NapD from Rhizobium is a small chaperone, from a family that assists the maturation of periplasmic nitrate reductase.

Target sequence: MVDAPAVWHISSAVVVAHPARAVEVAATIARFPDVEVHAVSGSKIVIVIEGERLGALGDRLIEISALAGVVSANMVFEQTMPQENTP

The site lay across the target's β-strands, and the starting design was a 75-residue minibinder that faced it with two helices.

Starting binder: SSEAEEMFERMMEEMEARQRSMHSRLIRLREKRRSGEMTEEDEEEFEDLADEFFEFADEMAAFEEMMERYLERLQ

Co-folded model of the target and the binder:
Amino acid sequence: MVDAPAVWHISSAVVVAHPARAVEVAATIARFPDVEVHAVSGSKIVIVIEGERLGALGDRLIEISALAGVVSANMVFEQTMPQENTP
Amino acid sequence: SSEAEEMFERMMEEMEARQRSMHSRLIRLREKRRSGEMTEEDEEEFEDLADEFFEFADEMAAFEEMMERYLERLQ
Repeated sequence: MVDAPAVWHISSAVVVAHPARAVEVAATIARFPDVEVHAVSGSKIVIVIEGERLGALGDRLIEISALAGVVSANMVFEQTMPQENTP
Repeated sequence: SSEAEEMFERMMEEMEARQRSMHSRLIRLREKRRSGEMTEEDEEEFEDLADEFFEFADEMAAFEEMMERYLERLQ
């Protein structure tokens, strides 16, 4: 049997932070290598998490939700797509 | 099942469609930004989209509360 094709997962989410700490929280989140910050307004932060392992995206979202200054971290949608293997 | 259950199923399907649309639009604009192809119209779309994301948690919480109240009255 051949191995299953590699896949790529992309999740978008909204993080709600305490207003006094939102800038600090956004800066912390931006340091994660698998996370991009796309928008910040007041206490809310739009992010994208992506990677080869679905569990890693979930683990990262949980980790973000547990950061000091974070009220909640809510996934909006998660997309899985085939990733083309190199020969 | 009741008419209310059908209503909630339709609302859930509609909510999922909105979430998928928001996500797809975000990813498309991200790729345009990465490729340097963002237009002024795209930047305006992004700002509107960001507002939709910012409001998402409140809208979902309201829907979840409505569902909880309905299910509690069935008990």

The target offered nonpolar side chains such as Ile10, Val14, Val46, Val48, Val76 and Phe77, alongside polar Ser12, His38 and Gln79, acidic Glu36 and Glu50, and basic Lys44. All structures and outcomes here came from a structural model, so they are plausible predictions that no experiment has checked. Each mutant was compared with the parent, meaning the best design up to that point, and every swap was in the binder.

## Mutant 1: L26F

Leu26, in helix 1, rested against the target's His38 and Val48. With phenylalanine there, the mutant was predicted to bind far worse. The ring kept both partners and reached target Val46, but the binder's Phe46 lost its hold on His38 and Ala39. The extra bulk probably disturbed neighboring packing.

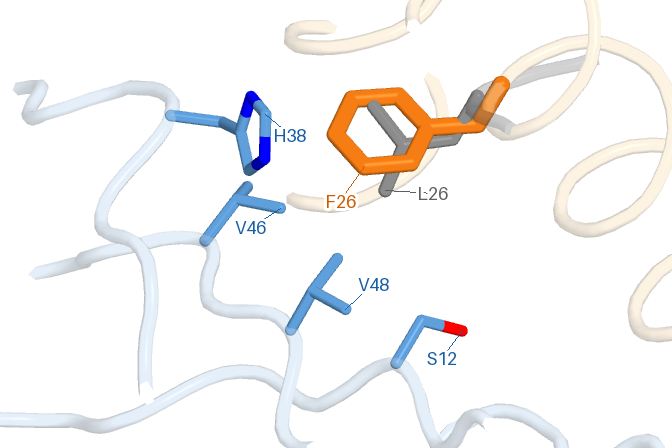
L26F near Ser12, His38, Val46 and Val48, with the old side chain gray, the new one orange and target residues blue. The close-ups each come from a single predicted structure, whose polar contacts are dashed; only those that persist from model to model count as bonds in the text.

## Mutant 2: F54V/M60L

Both swaps fell in helix 2. Phe54 covered target Ala39, Val40, Ser41, Lys44 and Val46 and made a backbone hydrogen bond to Lys44, while Met60 had no lasting contact. The pair was computed to be strongly unfavorable. Val54 touched only Lys44, and Leu60 stayed off the target. Valine was probably too small to cover this patch, although the two swaps were not separated.

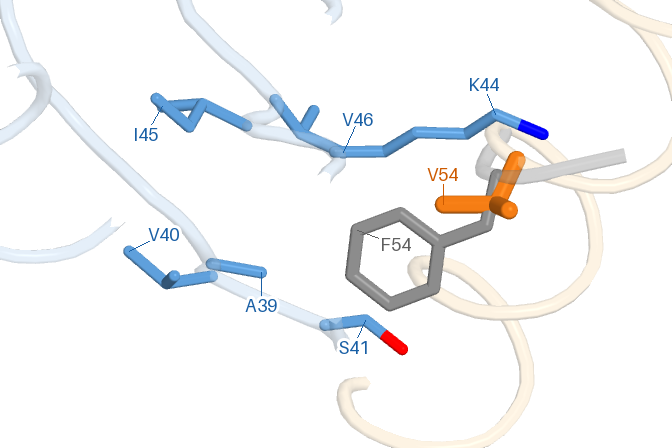
F54V beside target Ala39, Val40, Ser41, Lys44 and Val46.

## Mutant 3: I27F/R34K

In helix 1, Ile27 lay on target Ile10 and Val48, and Arg34 formed salt bridges with Glu36 and Glu50. Predicted binding was much worse, and the binder could not be placed reliably. A ring may have been too bulky at 27, or lysine less able than arginine to span both acids, but no dependable structure was available to decide.

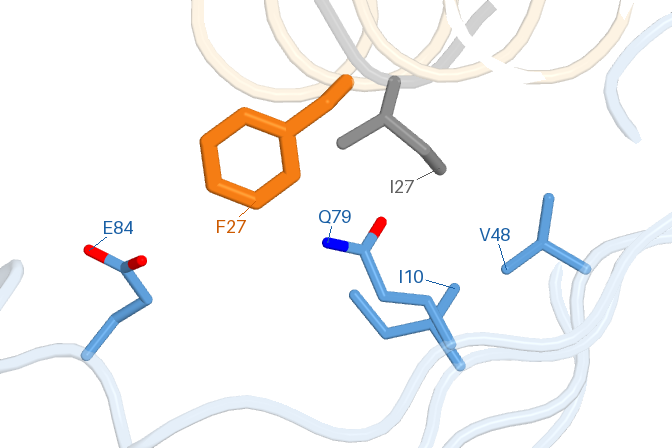
I27F with target Ile10, Val48 and Gln79.

## Mutant 4: A57G

Ala57, in helix 2, only grazed the target's Asn74. Removing its methyl group was computed to be about neutral. Gly57 made no steady contact, suggesting that there had been little to lose. The parent was kept.

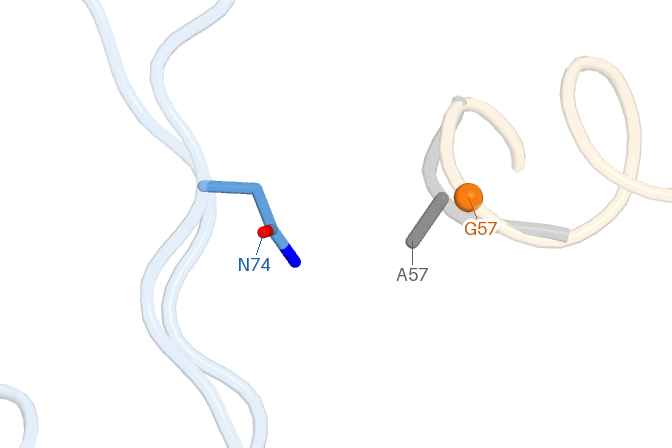
A57G next to target Asn74.

## Mutant 5: R20I/F46L

Arg20 of helix 1 leaned on target Phe77, and Phe46 of helix 2 on His38 and Ala39. This mutant was predicted to bind about as well as the parent, which stayed in place. Ile20 still met Phe77, whereas Leu46 merely brushed His38. Apparently neither the charge at 20 nor the ring at 46 was essential, though offsetting effects remained possible.

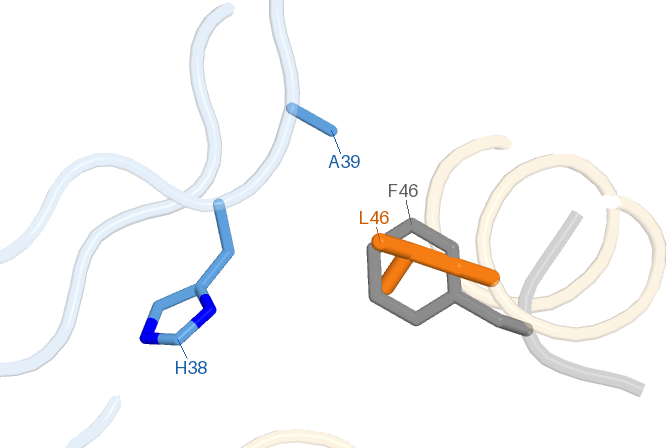
F46L beside target His38 and Ala39.

## Mutant 6: F46Y

This swap added a hydroxyl to the binder ring that lay over target His38 and Ala39. Predicted binding hardly changed, and the swap was not adopted. Tyr46 packed against His38 and hydrogen-bonded to both its side chain and its backbone. Such bonds may gain little when they simply replace bonds to water.

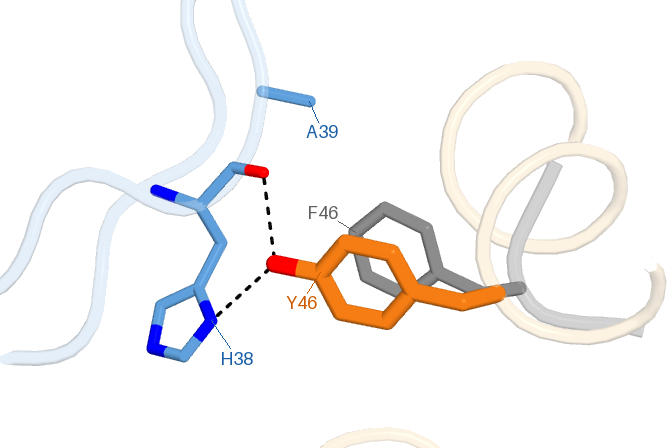
F46Y beside target His38 and Ala39.

## Mutant 7: H23I/F56Y

His23, in helix 1, nestled among target Ile10, Ser11, Phe77 and Gln79, with hydrogen bonds to Ser12 and Gln79. Phe56, in helix 2, covered Met75 and Val76. Together the swaps were computed to be highly unfavorable, and no trustworthy complex emerged. Isoleucine cannot supply histidine's side-chain hydrogen bonds, which made it a likely cause, but the tyrosine could have contributed.

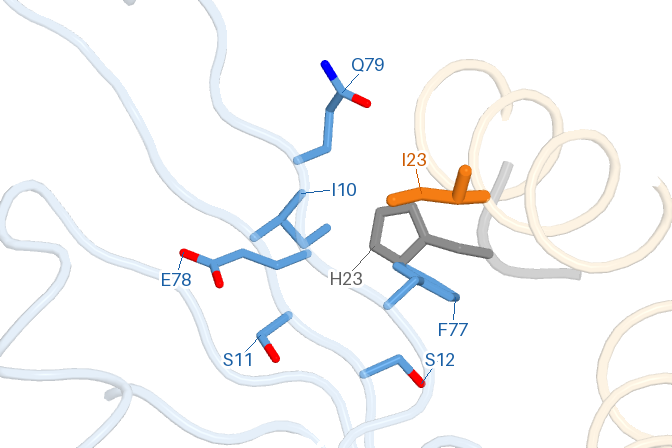
H23I among target Ile10, Ser11, Ser12, Phe77 and Gln79.

## Mutant 8: R33S/F54W

Arg33, in helix 1, had no regular partner on the target, while Phe54 occupied the patch around Ser41, Lys44 and Val46. The mutant was predicted to bind far worse. Ser33 made no contact either. Trp54 kept the old packing partners and added target Ile45, but lost the backbone hydrogen bond to Lys44. The larger ring may have shifted the helix, or losing Arg33 may have mattered within the binder.

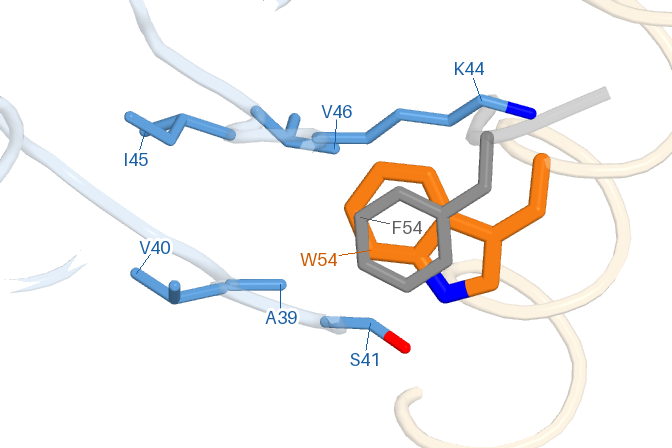
F54W over target Ala39, Val40, Ser41, Lys44, Ile45 and Val46.

## Mutant 9: M22A/R30Y

In helix 1, Met22 just reached target Val76, whereas Arg30 paired with Glu36 and Glu50 and lay against His38. The combination was computed to be very unfavorable, leaving the binder's position uncertain. Tyrosine has no positive charge to offer those acids, a plausible explanation, although M22A was not tested alone.

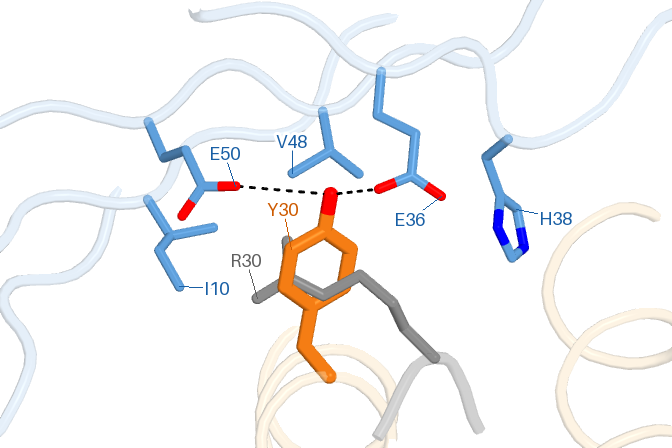
R30Y near target Glu36, His38 and Glu50.

## Mutant 10: R30N

Here Arg30, the partner of target Glu36, Glu50 and His38, was the only residue changed. Predicted binding was again far worse, with no reliable placement. Asparagine is polar but short and neutral. Since this swap was enough by itself, the site probably needed arginine's charge, its reach, or both.

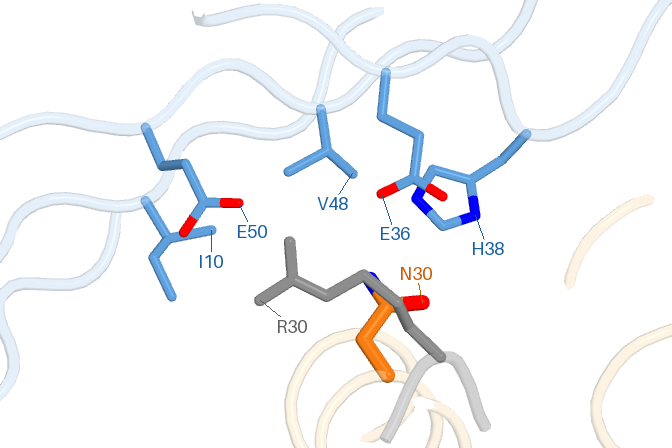
R30N near target Glu36, His38 and Glu50.

## Mutant 11: H23S/F56Q

These swaps replaced the histidine that hydrogen-bonded to target Ser12 and Gln79 and the phenylalanine that covered Met75 and Val76. The mutant was predicted to bind much worse. Ser23 retained only a contact with Phe77, and Gln56 scarcely reached Val76. Like isoleucine, serine probably could not both fill this space and bond across it, though reduced packing at 56 may have shared the blame.

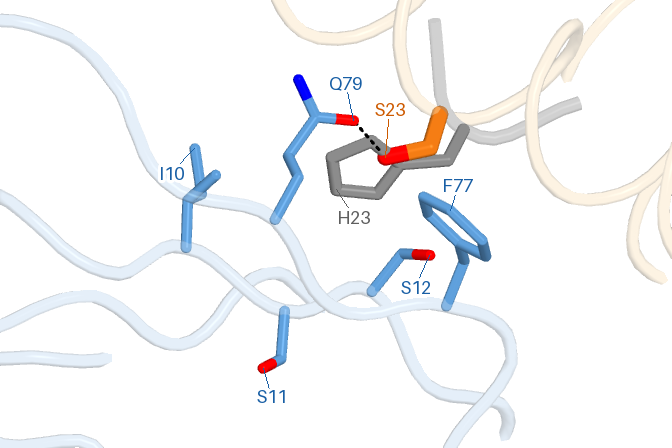
H23S among target Ile10, Ser11, Ser12, Phe77 and Gln79.

## Mutant 12: L26Q/F54Y

Polar groups were introduced at Leu26, which touched target His38 and Val48, and at Phe54, which spanned Ala39 to Ser41, Lys44 and Val46. The result was computed to be strongly unfavorable. Gln26 formed hydrogen bonds to Ser12 and His38. Tyr54 bonded to the backbone of Val40 and Ser41, but lost the backbone bond to Lys44. The new bonds may not have repaid the cost of stripping water from polar groups, and neither swap could be singled out.

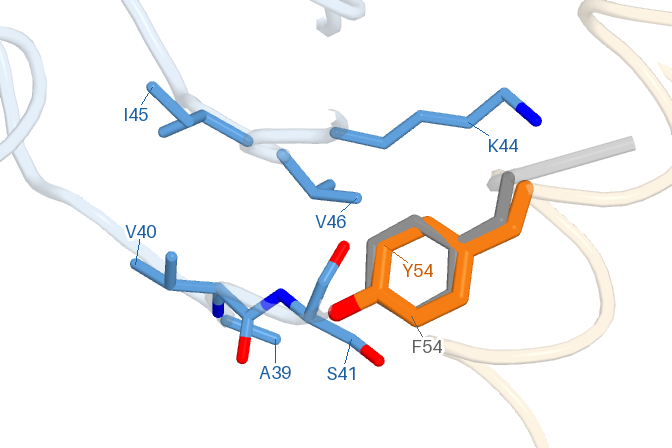
F54Y beside target Ala39, Val40, Ser41, Lys44 and Val46.

## Mutant 13: A50M/A61Q

In helix 2, Ala50 made only glancing contact with target Ala39, and Ala61 had no stable contact. This mutant was predicted to bind better and became the parent. Met50 reached His38, Ala39 and Val46, while the binder's Phe46 gave up Ala39. The flexible nonpolar chain probably filled space that alanine had left empty. Gln61 stayed clear of the target, but an indirect contribution could not be excluded.

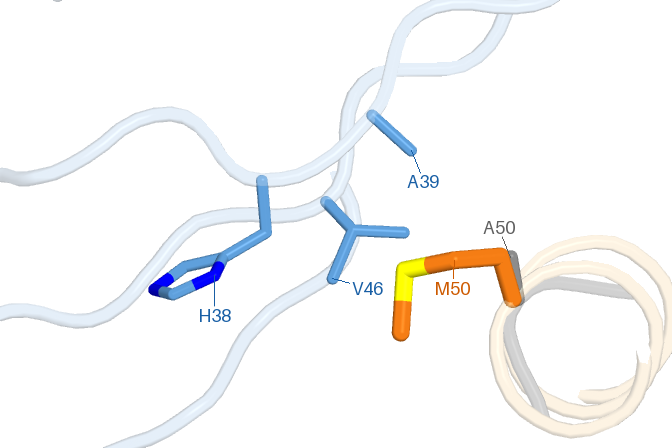
A50M with target His38, Ala39 and Val46.

## Mutant 14: R34Y/F56R

In the new parent, Arg34 bridged target Glu36 and Glu50, and Phe56 sat on Val76. Changing both was computed to be unfavorable. Tyr34 packed on Glu36 and hydrogen-bonded to it, but the salt bridges were gone, and Arg56 found no consistent partner. Either the lost charge pairing or the lost nonpolar contact could have been responsible.

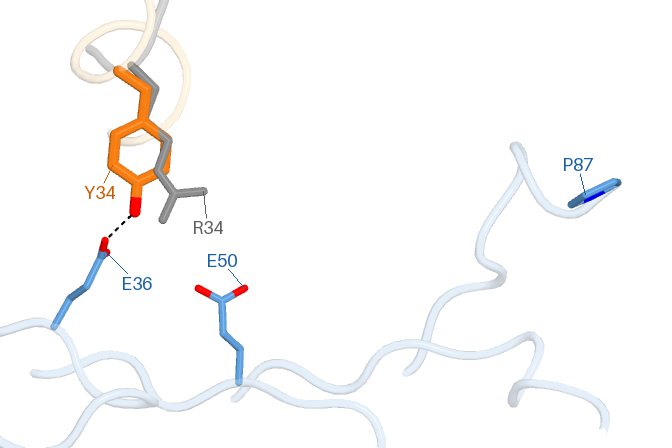
R34Y near target Glu36 and Glu50.

## Mutant 15: R30Y/M50L

Arg30 still engaged target Glu36, Glu50 and His38, and the binder's Met50 lay on His38, Ala39 and Val46. With both replaced, predicted binding was far worse and no credible arrangement was found. This matched the earlier losses of Arg30, so it revealed little about leucine at 50.

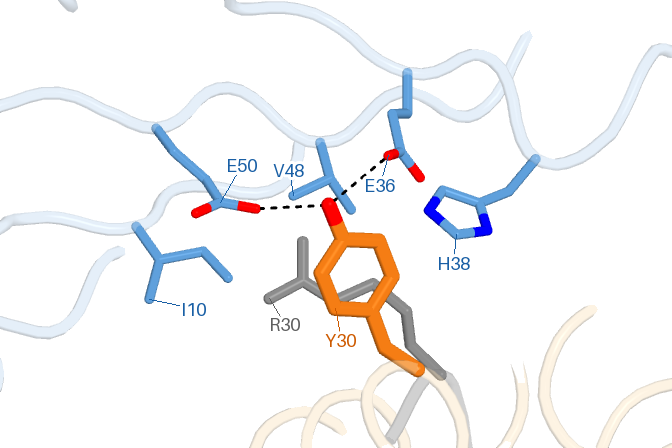
R30Y with target Glu36, His38 and Glu50.

## Mutant 16: Q19G

Gln19, in helix 1, packed against target Val76 and hydrogen-bonded to its backbone. Removing the side chain was computed to be favorable, and the swap was carried into the parent. Gly19 only skimmed Val76 and Phe77, but His23 gained packing on target Ser12 and Met60 reached Asn74, while Phe54 lost Ala39. Glycine usually costs helix stability, yet here it may have let the binder settle more closely. The contacts did not establish that explanation.

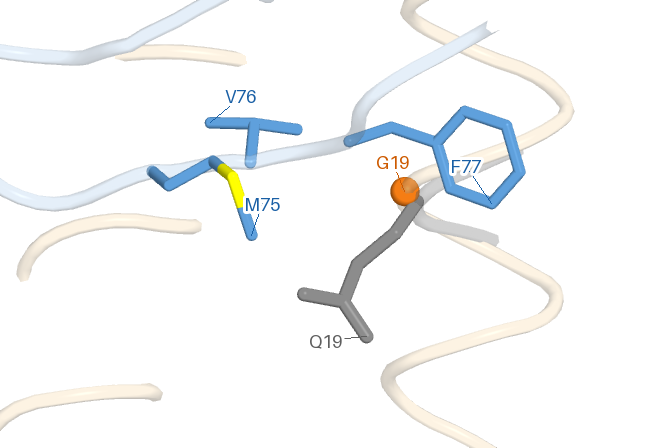
Q19G beside target Met75, Val76 and Phe77.

## Mutant 17: R20K

Arg20 lay against the target's Phe77. Exchanging it for lysine left predicted binding essentially unchanged, so arginine stayed. Lys20 made the same contact. Arginine, lysine and isoleucine all offer nonpolar carbon atoms, which may have been all that this ring required.

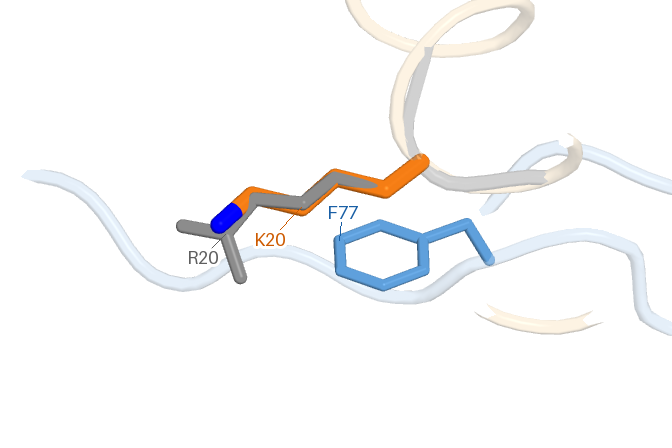
R20K against target Phe77.

## Mutant 18: L26Y

Leu26 still sat on target His38 and Val48. The tyrosine mutant was predicted to bind far worse. Tyr26 kept those contacts and hydrogen-bonded to His38, but the binder's Arg30 lost both its salt bridge to Glu36 and its packing on His38. As with phenylalanine, a ring here seemed to disrupt neighboring contacts. Taken with the glutamine mutant, this suggested a preference for a compact nonpolar side chain.

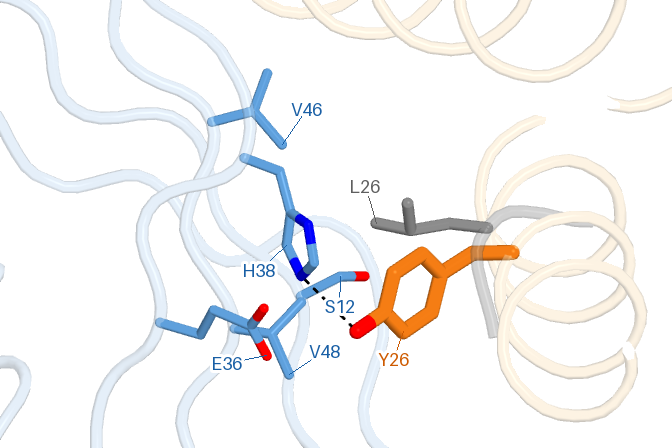
L26Y among target Ser12, Glu36, His38, Val46 and Val48.

## Mutant 19: E16H

Glu16, in helix 1, had only a fleeting contact with target Phe77. Histidine was computed to be roughly neutral and was not retained. His16 did pack on Phe77, but this contact at the rim of the site apparently added little.

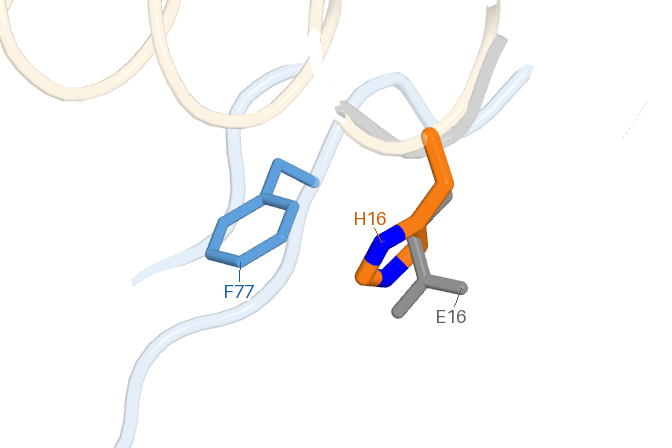
E16H next to target Phe77.

## What the target wants

The best design was mutant 16, carrying Q19G/A50M/A61Q. It was predicted to bind better than the starting design, with a confidently modelled interface.

Final binder: SSEAEEMFERMMEEMEARGRSMHSRLIRLREKRRSGEMTEEDEEEFEDLMDEFFEFADEMQAFEEMMERYLERLQ

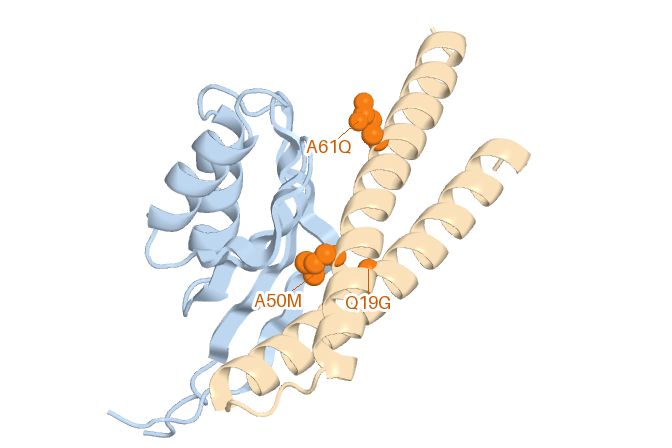
The final complex, with the target pale blue, the binder pale orange and the side chains that differ from the start as orange spheres.

On helix 1, the predictions favored arginine facing the target's Glu36 and Glu50, most clearly at binder position 30 and more tentatively at 34. They favored leucine at 26, against His38 and Val48, and glycine over glutamine at 19, beside Val76. His23, hydrogen-bonded to Ser12 and Gln79, and Ile27, on Ile10, also appeared worth keeping, although both were only changed in pairs.

On helix 2, the predictions favored nonpolar cover for the target's strands: methionine at 50, introduced together with Gln61, and phenylalanine at 54, whose smaller, larger and more polar replacements all fared poorly in paired swaps. Phe56 on target Val76 had similar support from pairs. Phe53 packed on Ser12, Val14, Val46 and Val76, and Asp58 formed a salt bridge with Lys44, but neither was tested. Binder positions 16, 20, 46 and 57 tolerated the swaps tried.

The predictions argued against aromatic rings at 26, neutral residues at 30, and adding hydrogen bonds at the expense of established packing or salt bridges.